Biochemist: The target is the sulfurtransferase TusA from Alphaproteobacteria: MKYAVENKEIILDTSGTECPIPVLKARKLSQNLKDGCIVKVIATDPLAEVDFKHYCEQSQYIYLDCKKEKEKFIIRYKFKKKSS

The starting nanobody, numbered sequentially rather than by an antibody scheme, is: QVQLVESGGGLVQAGGSLRLSCAASRSDYSLDVMGWYRQAPGKQRELVADIYGASDTNYADSVKGRFTIARDNAKNTAYLQMNSLKPEDTAVYYCNAIRHSGRLEFLWGQGTQVTVSS

The two are predicted to dock like this:
């Protein structure tokens, strides 16, 4: 059986916005995502890490990590269309 | 404690209209976002519409032009006007809200059934 893996990261830039706007942008983006894709969120709001952890928990997405780069937060999570 | 209570669901023929309401159990604090998700049997719950503040609206492509979201911030109540209903709109509709009280809180209603017969 051949694996069809979409390793392309989808970039969502939320720089310059504050809660709840980064999560609203992510919810809108989700309407057009393929199952299993990785979303890379660029954020300047220091609450974004906590907000995206909660968002992933509520949406049953897989939170991956958060890194701080040049005064920005780079958050990654895996989108899931179906549970299980 | 804040609870979201949906009303207005039911059975309607294709081409008909329904208006859903979602009321927060308290009106003495703000909800930043109110909106609606729906879940049909065997499908994942999907965003239908949401509204941020008074007028910043977002709709799923499948409902654009047929559904309208609005809210009355004084009453912490959101409305979803559903026109030109199709059998494909059949689902349980869930009210959703986001409250910011130092961190994001996600609130969900219990759901209301909408059934569109052909």

Structural biologist: Every structure and binding outcome here is a computer prediction, not a measurement.

Biochemist: Does p.Asn96Trp in the binder's CDR3 make the association less stable?

Structural biologist: Yes, it is predicted to be far less stable. Asn96 hydrogen-bonds to the target's Arg27, and with tryptophan no convincing complex forms. The bulky ring probably crowds the arginine while removing its partner.

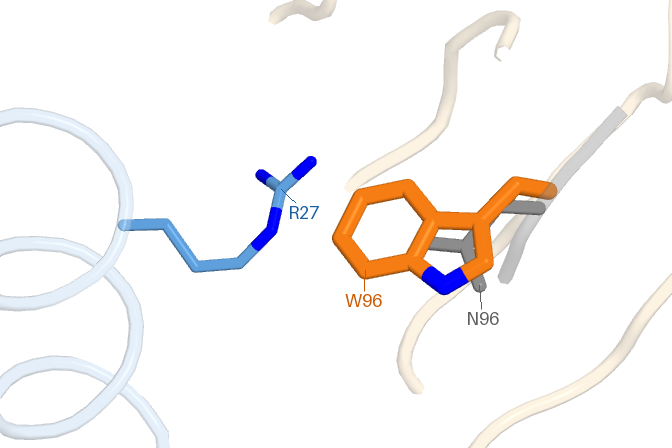
The binder's p.Asn96Trp beside Arg27, with the old side chain gray, the new one orange and the target blue. Only one of the repeated predictions is pictured each time, with dashes for its possible hydrogen bonds; the text counts only contacts that most of the models share.

Biochemist: Would p.Tyr52His + p.His100Arg + p.Ser101Ala + p.Arg103Asn, across CDR2 and CDR3, compromise the binder's hold?

Structural biologist: Unlikely; the predicted hold tightens, making this the reference. Asn103 hydrogen-bonds to and rests against the target's His54, which Arg103 only grazed. His52 keeps tyrosine's contacts with the target's Pro20, Ile21 and Leu24, Arg100 still meets its Cys19, and position 101 stays uninvolved. The new bond may help, but no single mutation can take the credit.

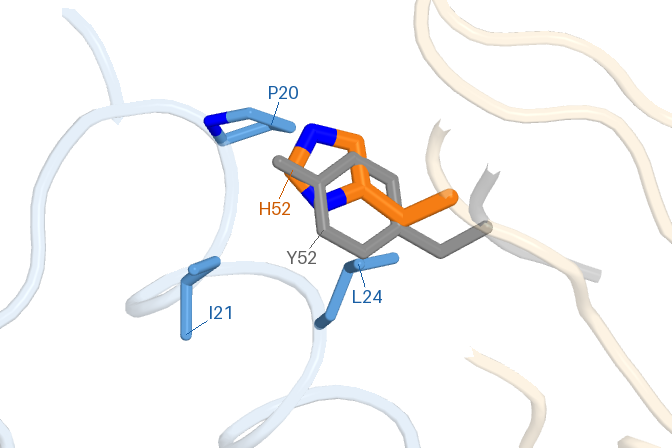
The p.Tyr52His site with the target's Pro20, Ile21 and Leu24.

Biochemist: True or false: p.Asp50Trp in CDR2 would outperform the reference.

Structural biologist: False, it is expected to fall far short. Asp50 forms a salt bridge with the target's Arg27, and tryptophan leaves no reliable binding mode. That positive side chain appears to need a compact, negative partner.

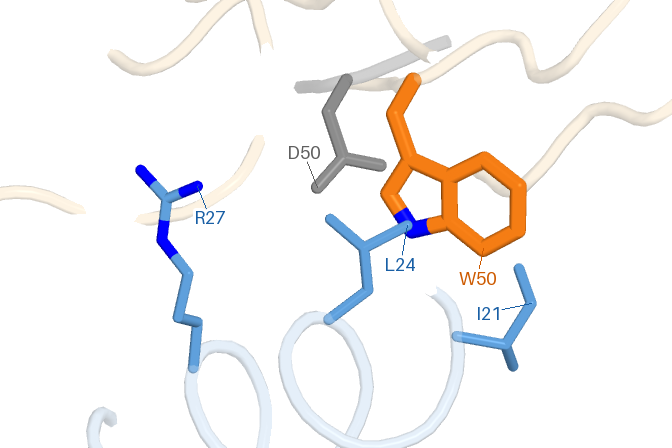
The p.Asp50Trp site with the target's Ile21, Leu24 and Arg27.

Biochemist: Does p.Asp32Leu in CDR1 destabilize the association?

Structural biologist: No, the modelled association becomes more stable, and this is now the reference. Aspartate hardly reaches the target's Pro20, whereas leucine settles against it. A hydrocarbon side chain plausibly suits proline's nonpolar ring better than a charge does. The gain comes despite the binder's Arg100 leaving Cys19 and its Leu104 leaving Val23.

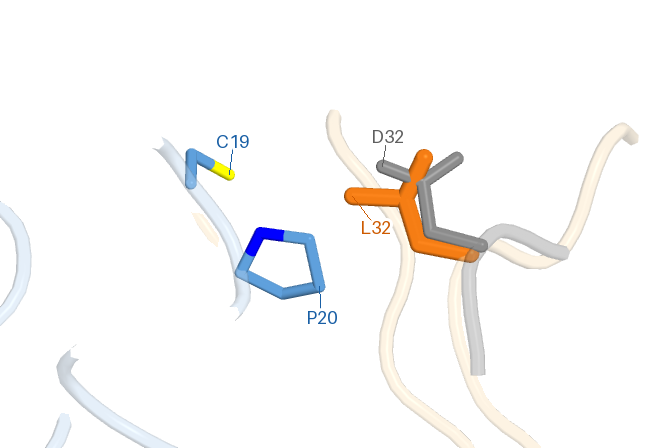
The p.Asp32Leu site with the target's Cys19 and Pro20.

Biochemist: Would p.Val33Asp, next door, compromise the hold?

Structural biologist: Yes, severely, according to the prediction. Val33 lies against the target's Pro20 and Leu24, and the aspartate design has no credible docked arrangement. Burying a charge against those nonpolar residues would cost it water with little in return.

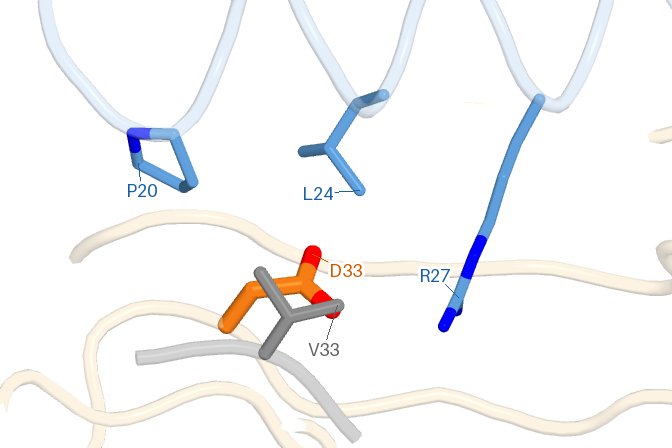
The p.Val33Asp site with the target's Pro20, Leu24 and Arg27.

Biochemist: True or false: p.Leu104Ala in CDR3 would bind better than the reference.

Structural biologist: False, predicted binding is much worse. Leu104 presses against the target's Asp51, near Val23; with alanine, the binder cannot be placed with confidence. A lone methyl group presumably leaves too much space unfilled.

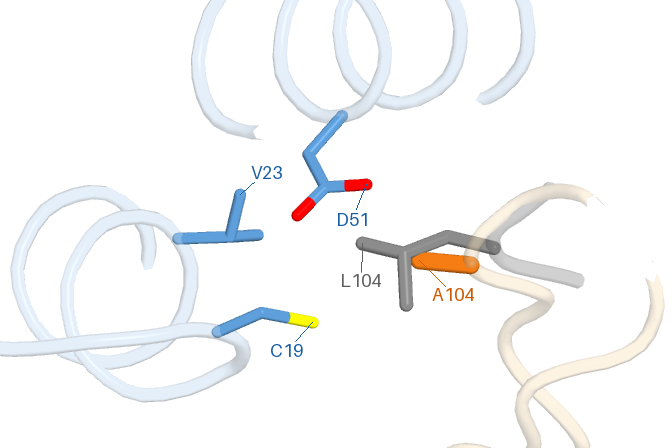
The p.Leu104Ala site with the target's Cys19, Val23 and Asp51.

Biochemist: Does p.Asn96Tyr make the association less stable?

Structural biologist: Yes, computed stability drops sharply. Asparagine's hydrogen bond to the target's Arg27 gives way to no dependable complex. Tyrosine can hydrogen-bond too, but from the far end of a ring, so both aromatic replacements suggest that space is limited here.

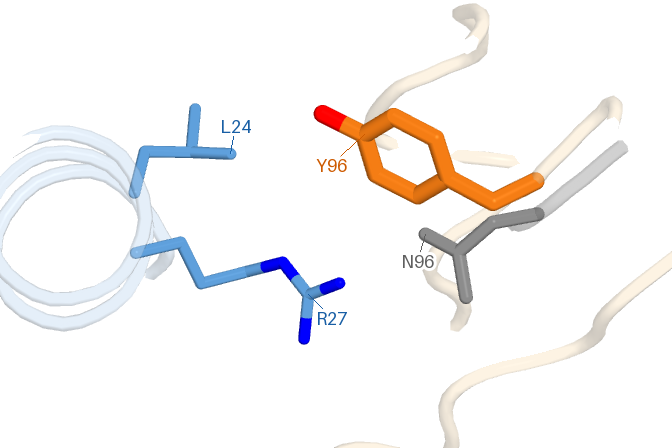
The p.Asn96Tyr site with the target's Leu24 and Arg27.

Biochemist: Would p.Leu104His loosen the hold?

Structural biologist: Yes, the predicted hold is far weaker. Histidine might in principle pair with the target's Asp51, which leucine touches, yet no clear binding mode emerges. Taken with alanine, this suggests the site needs both leucine's bulk and its nonpolar character.

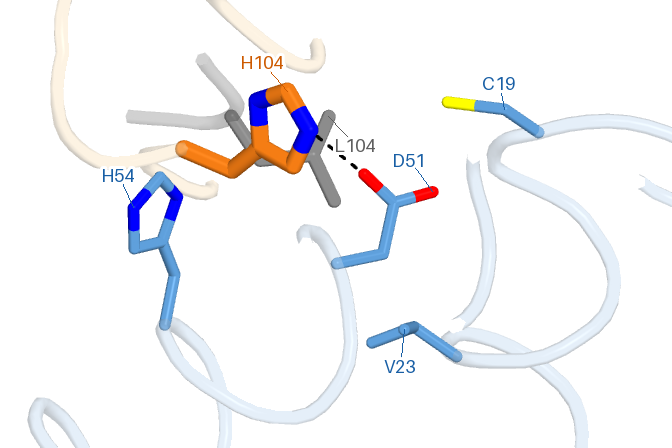
The p.Leu104His site with the target's Cys19, Val23, Asp51 and His54.

Biochemist: True or false: p.Asn58Leu + p.Ile98Pro + p.Asn103Asp + p.Leu104Val would outperform the reference.

Structural biologist: False, it should underperform badly, with no trustworthy complex predicted. In the reference, CDR2's Asn58 hydrogen-bonds to the target's Lys28, while Ile98, Asn103 and Leu104 in CDR3 lie by Leu24, His54 and Asp51 respectively. Leucine cannot make that bond, proline may distort the loop, aspartate adds negative charge near Asp51, and valine shortens the reach. Any of these could be responsible.

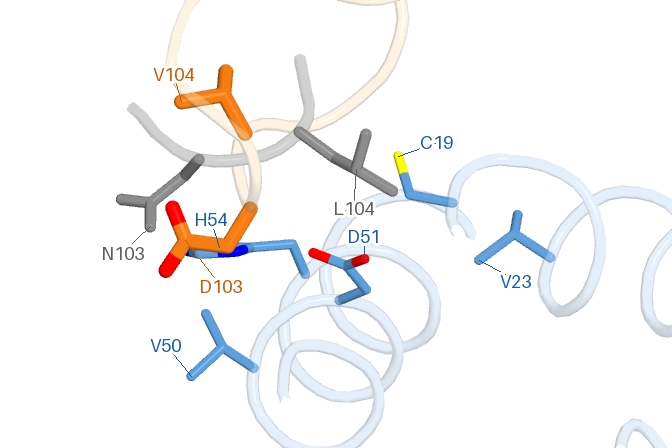
The p.Asn103Asp + p.Leu104Val sites laid onto the reference pose, with the target's Val23, Val50, Asp51 and His54.

Biochemist: Does p.Val33Leu + p.His52Phe + p.Arg100Phe + p.Asn103Arg destabilize the association?

Structural biologist: Yes, greatly, in the prediction, and no convincing arrangement remains. Arg100 forms a salt bridge with the target's Asp51 in the current reference, which phenylalanine cannot do. Asn103's fit against His54 is also given up, and larger residues at 33 and 52 may crowd the target's Pro20. These effects cannot be separated.

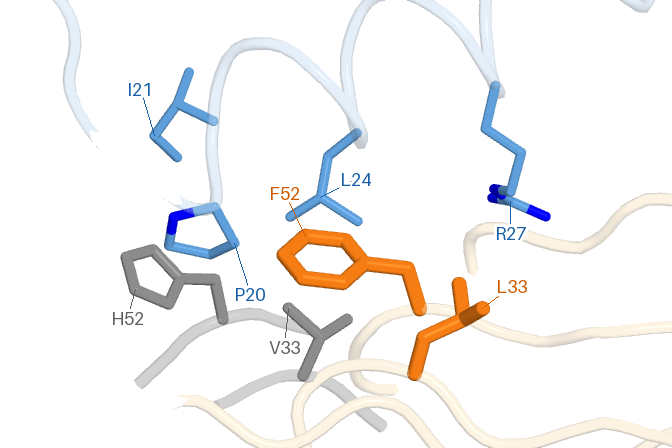
The p.Val33Leu + p.His52Phe sites with the target's Pro20, Ile21, Leu24 and Arg27.

Biochemist: Would p.Leu32Asp + p.Val33Thr + p.Asn96Tyr + p.Ile98Thr compromise the hold?

Structural biologist: Yes, a large loss is expected, with no settled binding mode. The design makes the nonpolar residues near the target's Pro20 and Leu24 polar, and removes Asn96's bond to Arg27. Since p.Asn96Tyr is very damaging alone, we learn little about either threonine.

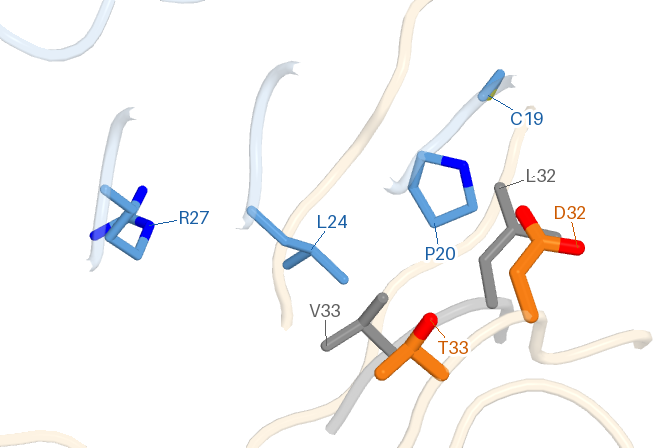
The p.Leu32Asp + p.Val33Thr sites with the target's Cys19, Pro20, Leu24 and Arg27.

Biochemist: True or false: p.Leu32Asp + p.Val33Met + p.Leu104Thr + p.Phe106His would beat the reference.

Structural biologist: False, it is predicted to trail far behind, without a reliable complex. In CDR3, Phe106 nestles among the target's Val23, His54, Tyr55 and Gln58, beside Leu104 on Asp51. Making both smaller and more polar, while altering the CDR1 pair on Pro20, may disturb both patches at once, though no culprit is isolated.

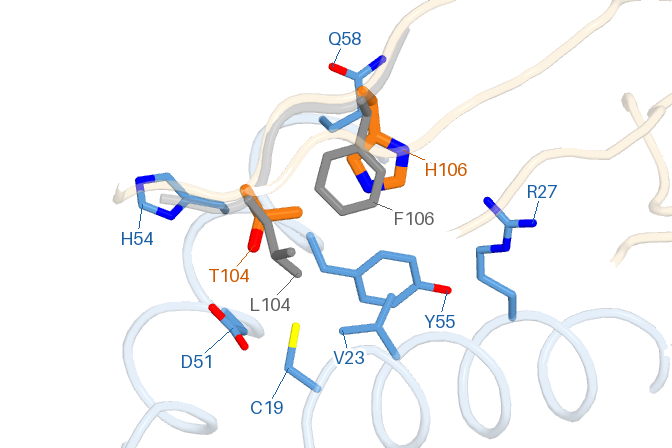
The p.Leu104Thr + p.Phe106His sites laid onto the reference pose, with the target's Val23, Asp51, His54, Tyr55 and Gln58.

Biochemist: Does p.Tyr59Trp in CDR2 make the association less stable?

Structural biologist: No, predicted stability is about the same, so the reference stands. Either ring only brushes the target's Lys28. The binder loses hydrogen bonds from Asn58 to Lys28 and from Gln39 to the target's Ser84 backbone, but its Lys64 also moves away from the like-charged Lys28. These changes may cancel.

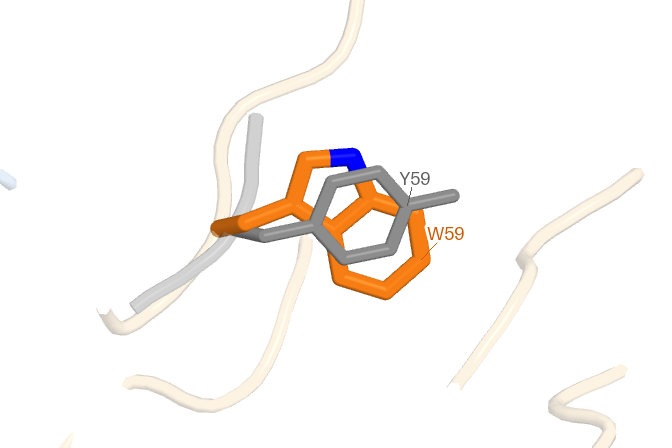
The p.Tyr59Trp site, with no target residue close enough to be drawn.

Biochemist: Would p.His52Gln weaken the hold?

Structural biologist: Yes, the computed hold weakens drastically. His52 leans on the target's Pro20 and Ile21, and glutamine yields no credible complex. Tyrosine and histidine both make those contacts, so a flat ring probably serves better than a flexible polar chain.

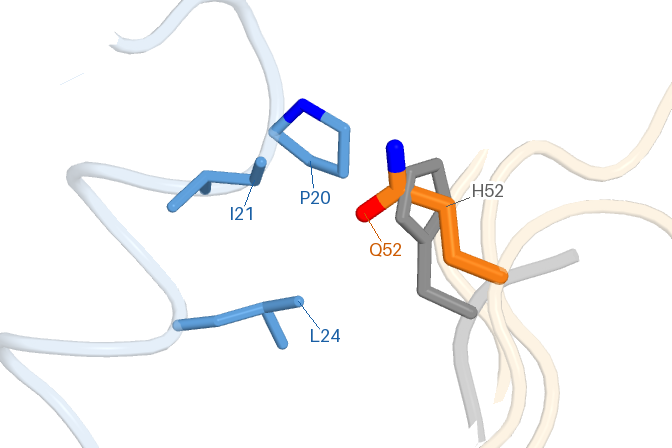
The p.His52Gln site with the target's Pro20, Ile21 and Leu24.

Biochemist: True or false: p.Phe106Tyr would outperform the reference.

Structural biologist: False, it is predicted to underperform, although a complex still forms. Tyrosine keeps the contact with the target's Gln58 but loses phenylalanine's contacts with Val23, His54 and Tyr55. The binder's Gln39 also loses its bond to Ser84. The added hydroxyl seems to keep the ring from seating in this partly nonpolar hollow.

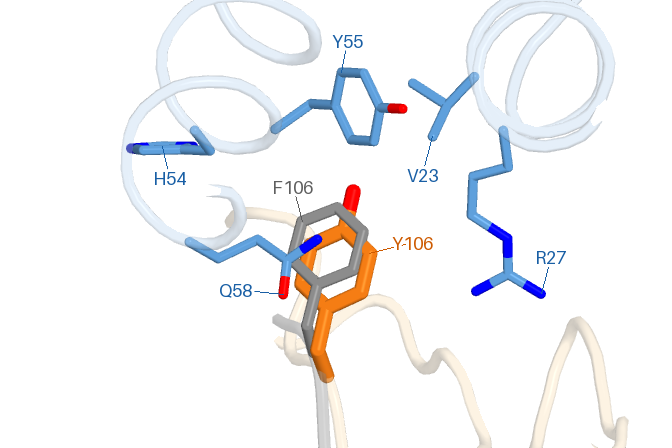
The p.Phe106Tyr site with the target's Val23, His54, Tyr55 and Gln58.

Biochemist: Does p.Asn58Trp make the association less stable?

Structural biologist: No, the modelled association gains stability, and this becomes the reference. Tryptophan gives up asparagine's hydrogen bond to the target's Lys28 but still lies against it, plausibly covering more of the lysine's hydrocarbon stem. The binder's Asp50 now pairs with Lys28 as well as Arg27, and its Leu104 regains Val23. The Gln39 bond and the Lys64 repulsion disappear, as they do with p.Tyr59Trp, so those are unlikely to explain the gain.

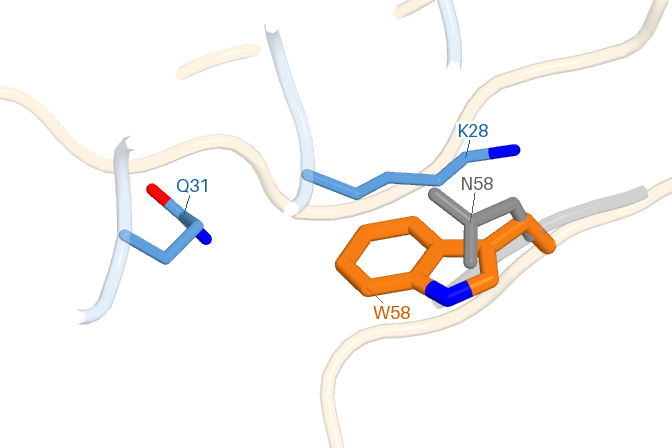
The p.Asn58Trp site with the target's Lys28 and Gln31.

Biochemist: Would p.Leu32Val + p.Asp50Pro + p.Ile98Phe + p.Asn103Thr compromise the hold?

Structural biologist: Yes, the predicted hold is far poorer, with no dependable placement of the binder. Proline cannot replace Asp50's salt bridges to the target's Arg27 and Lys28, making it a likely suspect. But shorter side chains facing Pro20 and His54, or a bulkier one near Leu24, could contribute too.

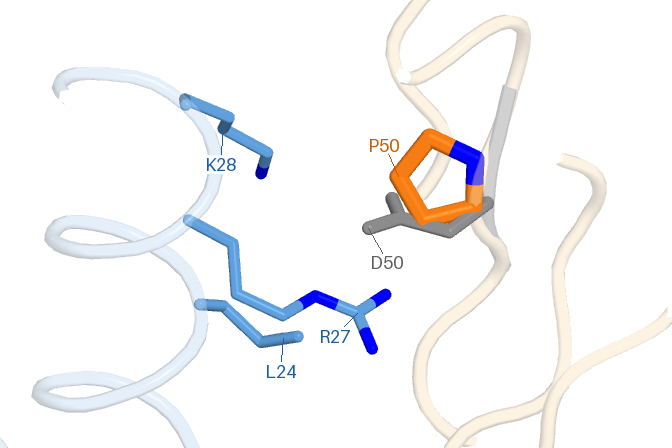
The p.Asp50Pro site laid onto the reference pose, with the target's Leu24, Arg27 and Lys28.

Biochemist: Which design is best overall?

Structural biologist: The one combining p.Asp32Leu + p.Tyr52His + p.Asn58Trp + p.His100Arg + p.Ser101Ala + p.Arg103Asn. It is predicted to bind far better than the start, though its interface is modelled with only moderate confidence.

Its sequence is: QVQLVESGGGLVQAGGSLRLSCAASRSDYSLLVMGWYRQAPGKQRELVADIHGASDTWYADSVKGRFTIARDNAKNTAYLQMNSLKPEDTAVYYCNAIRRAGNLEFLWGQGTQVTVSS

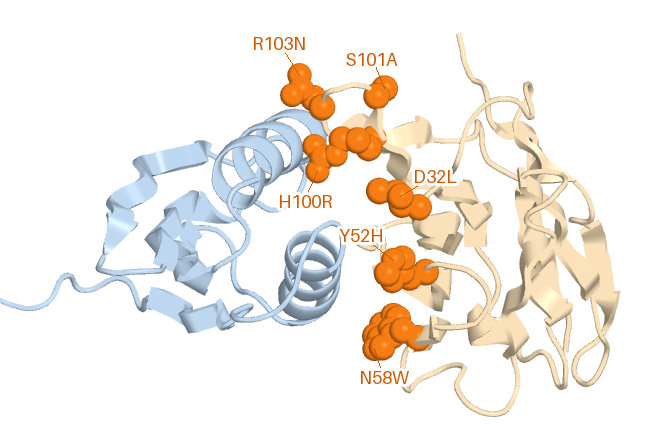
The final complex, with the target pale blue, the binder pale orange and side chains that differ from the start as orange spheres.

Biochemist: What does this target want from a binder?

Structural biologist: The predictions favor compact polar partners for the target's Arg27: the binder's Asp50 and Asn96, supported by framework Tyr37. Its Lys28 suits a broad ring at binder position 58, with Asp50 supplying the opposite charge. The nonpolar patch of Pro20, Ile21 and Leu24 is best covered by the binder's Leu32, Val33 and a ring such as His52.

In CDR3, the predictions favor Leu104 and Phe106 against the target's Val23 and the helix carrying Asp51, Tyr55 and Gln58. The binder's Arg100 and Asn103 add polar links to Asp51 and His54, though their individual worth is untested.

They argue against bulky aromatics at binder positions 50 and 96, negative charge at 32 or 33, glutamine at 52, a small or polar residue at 104, and even an added hydroxyl at 106.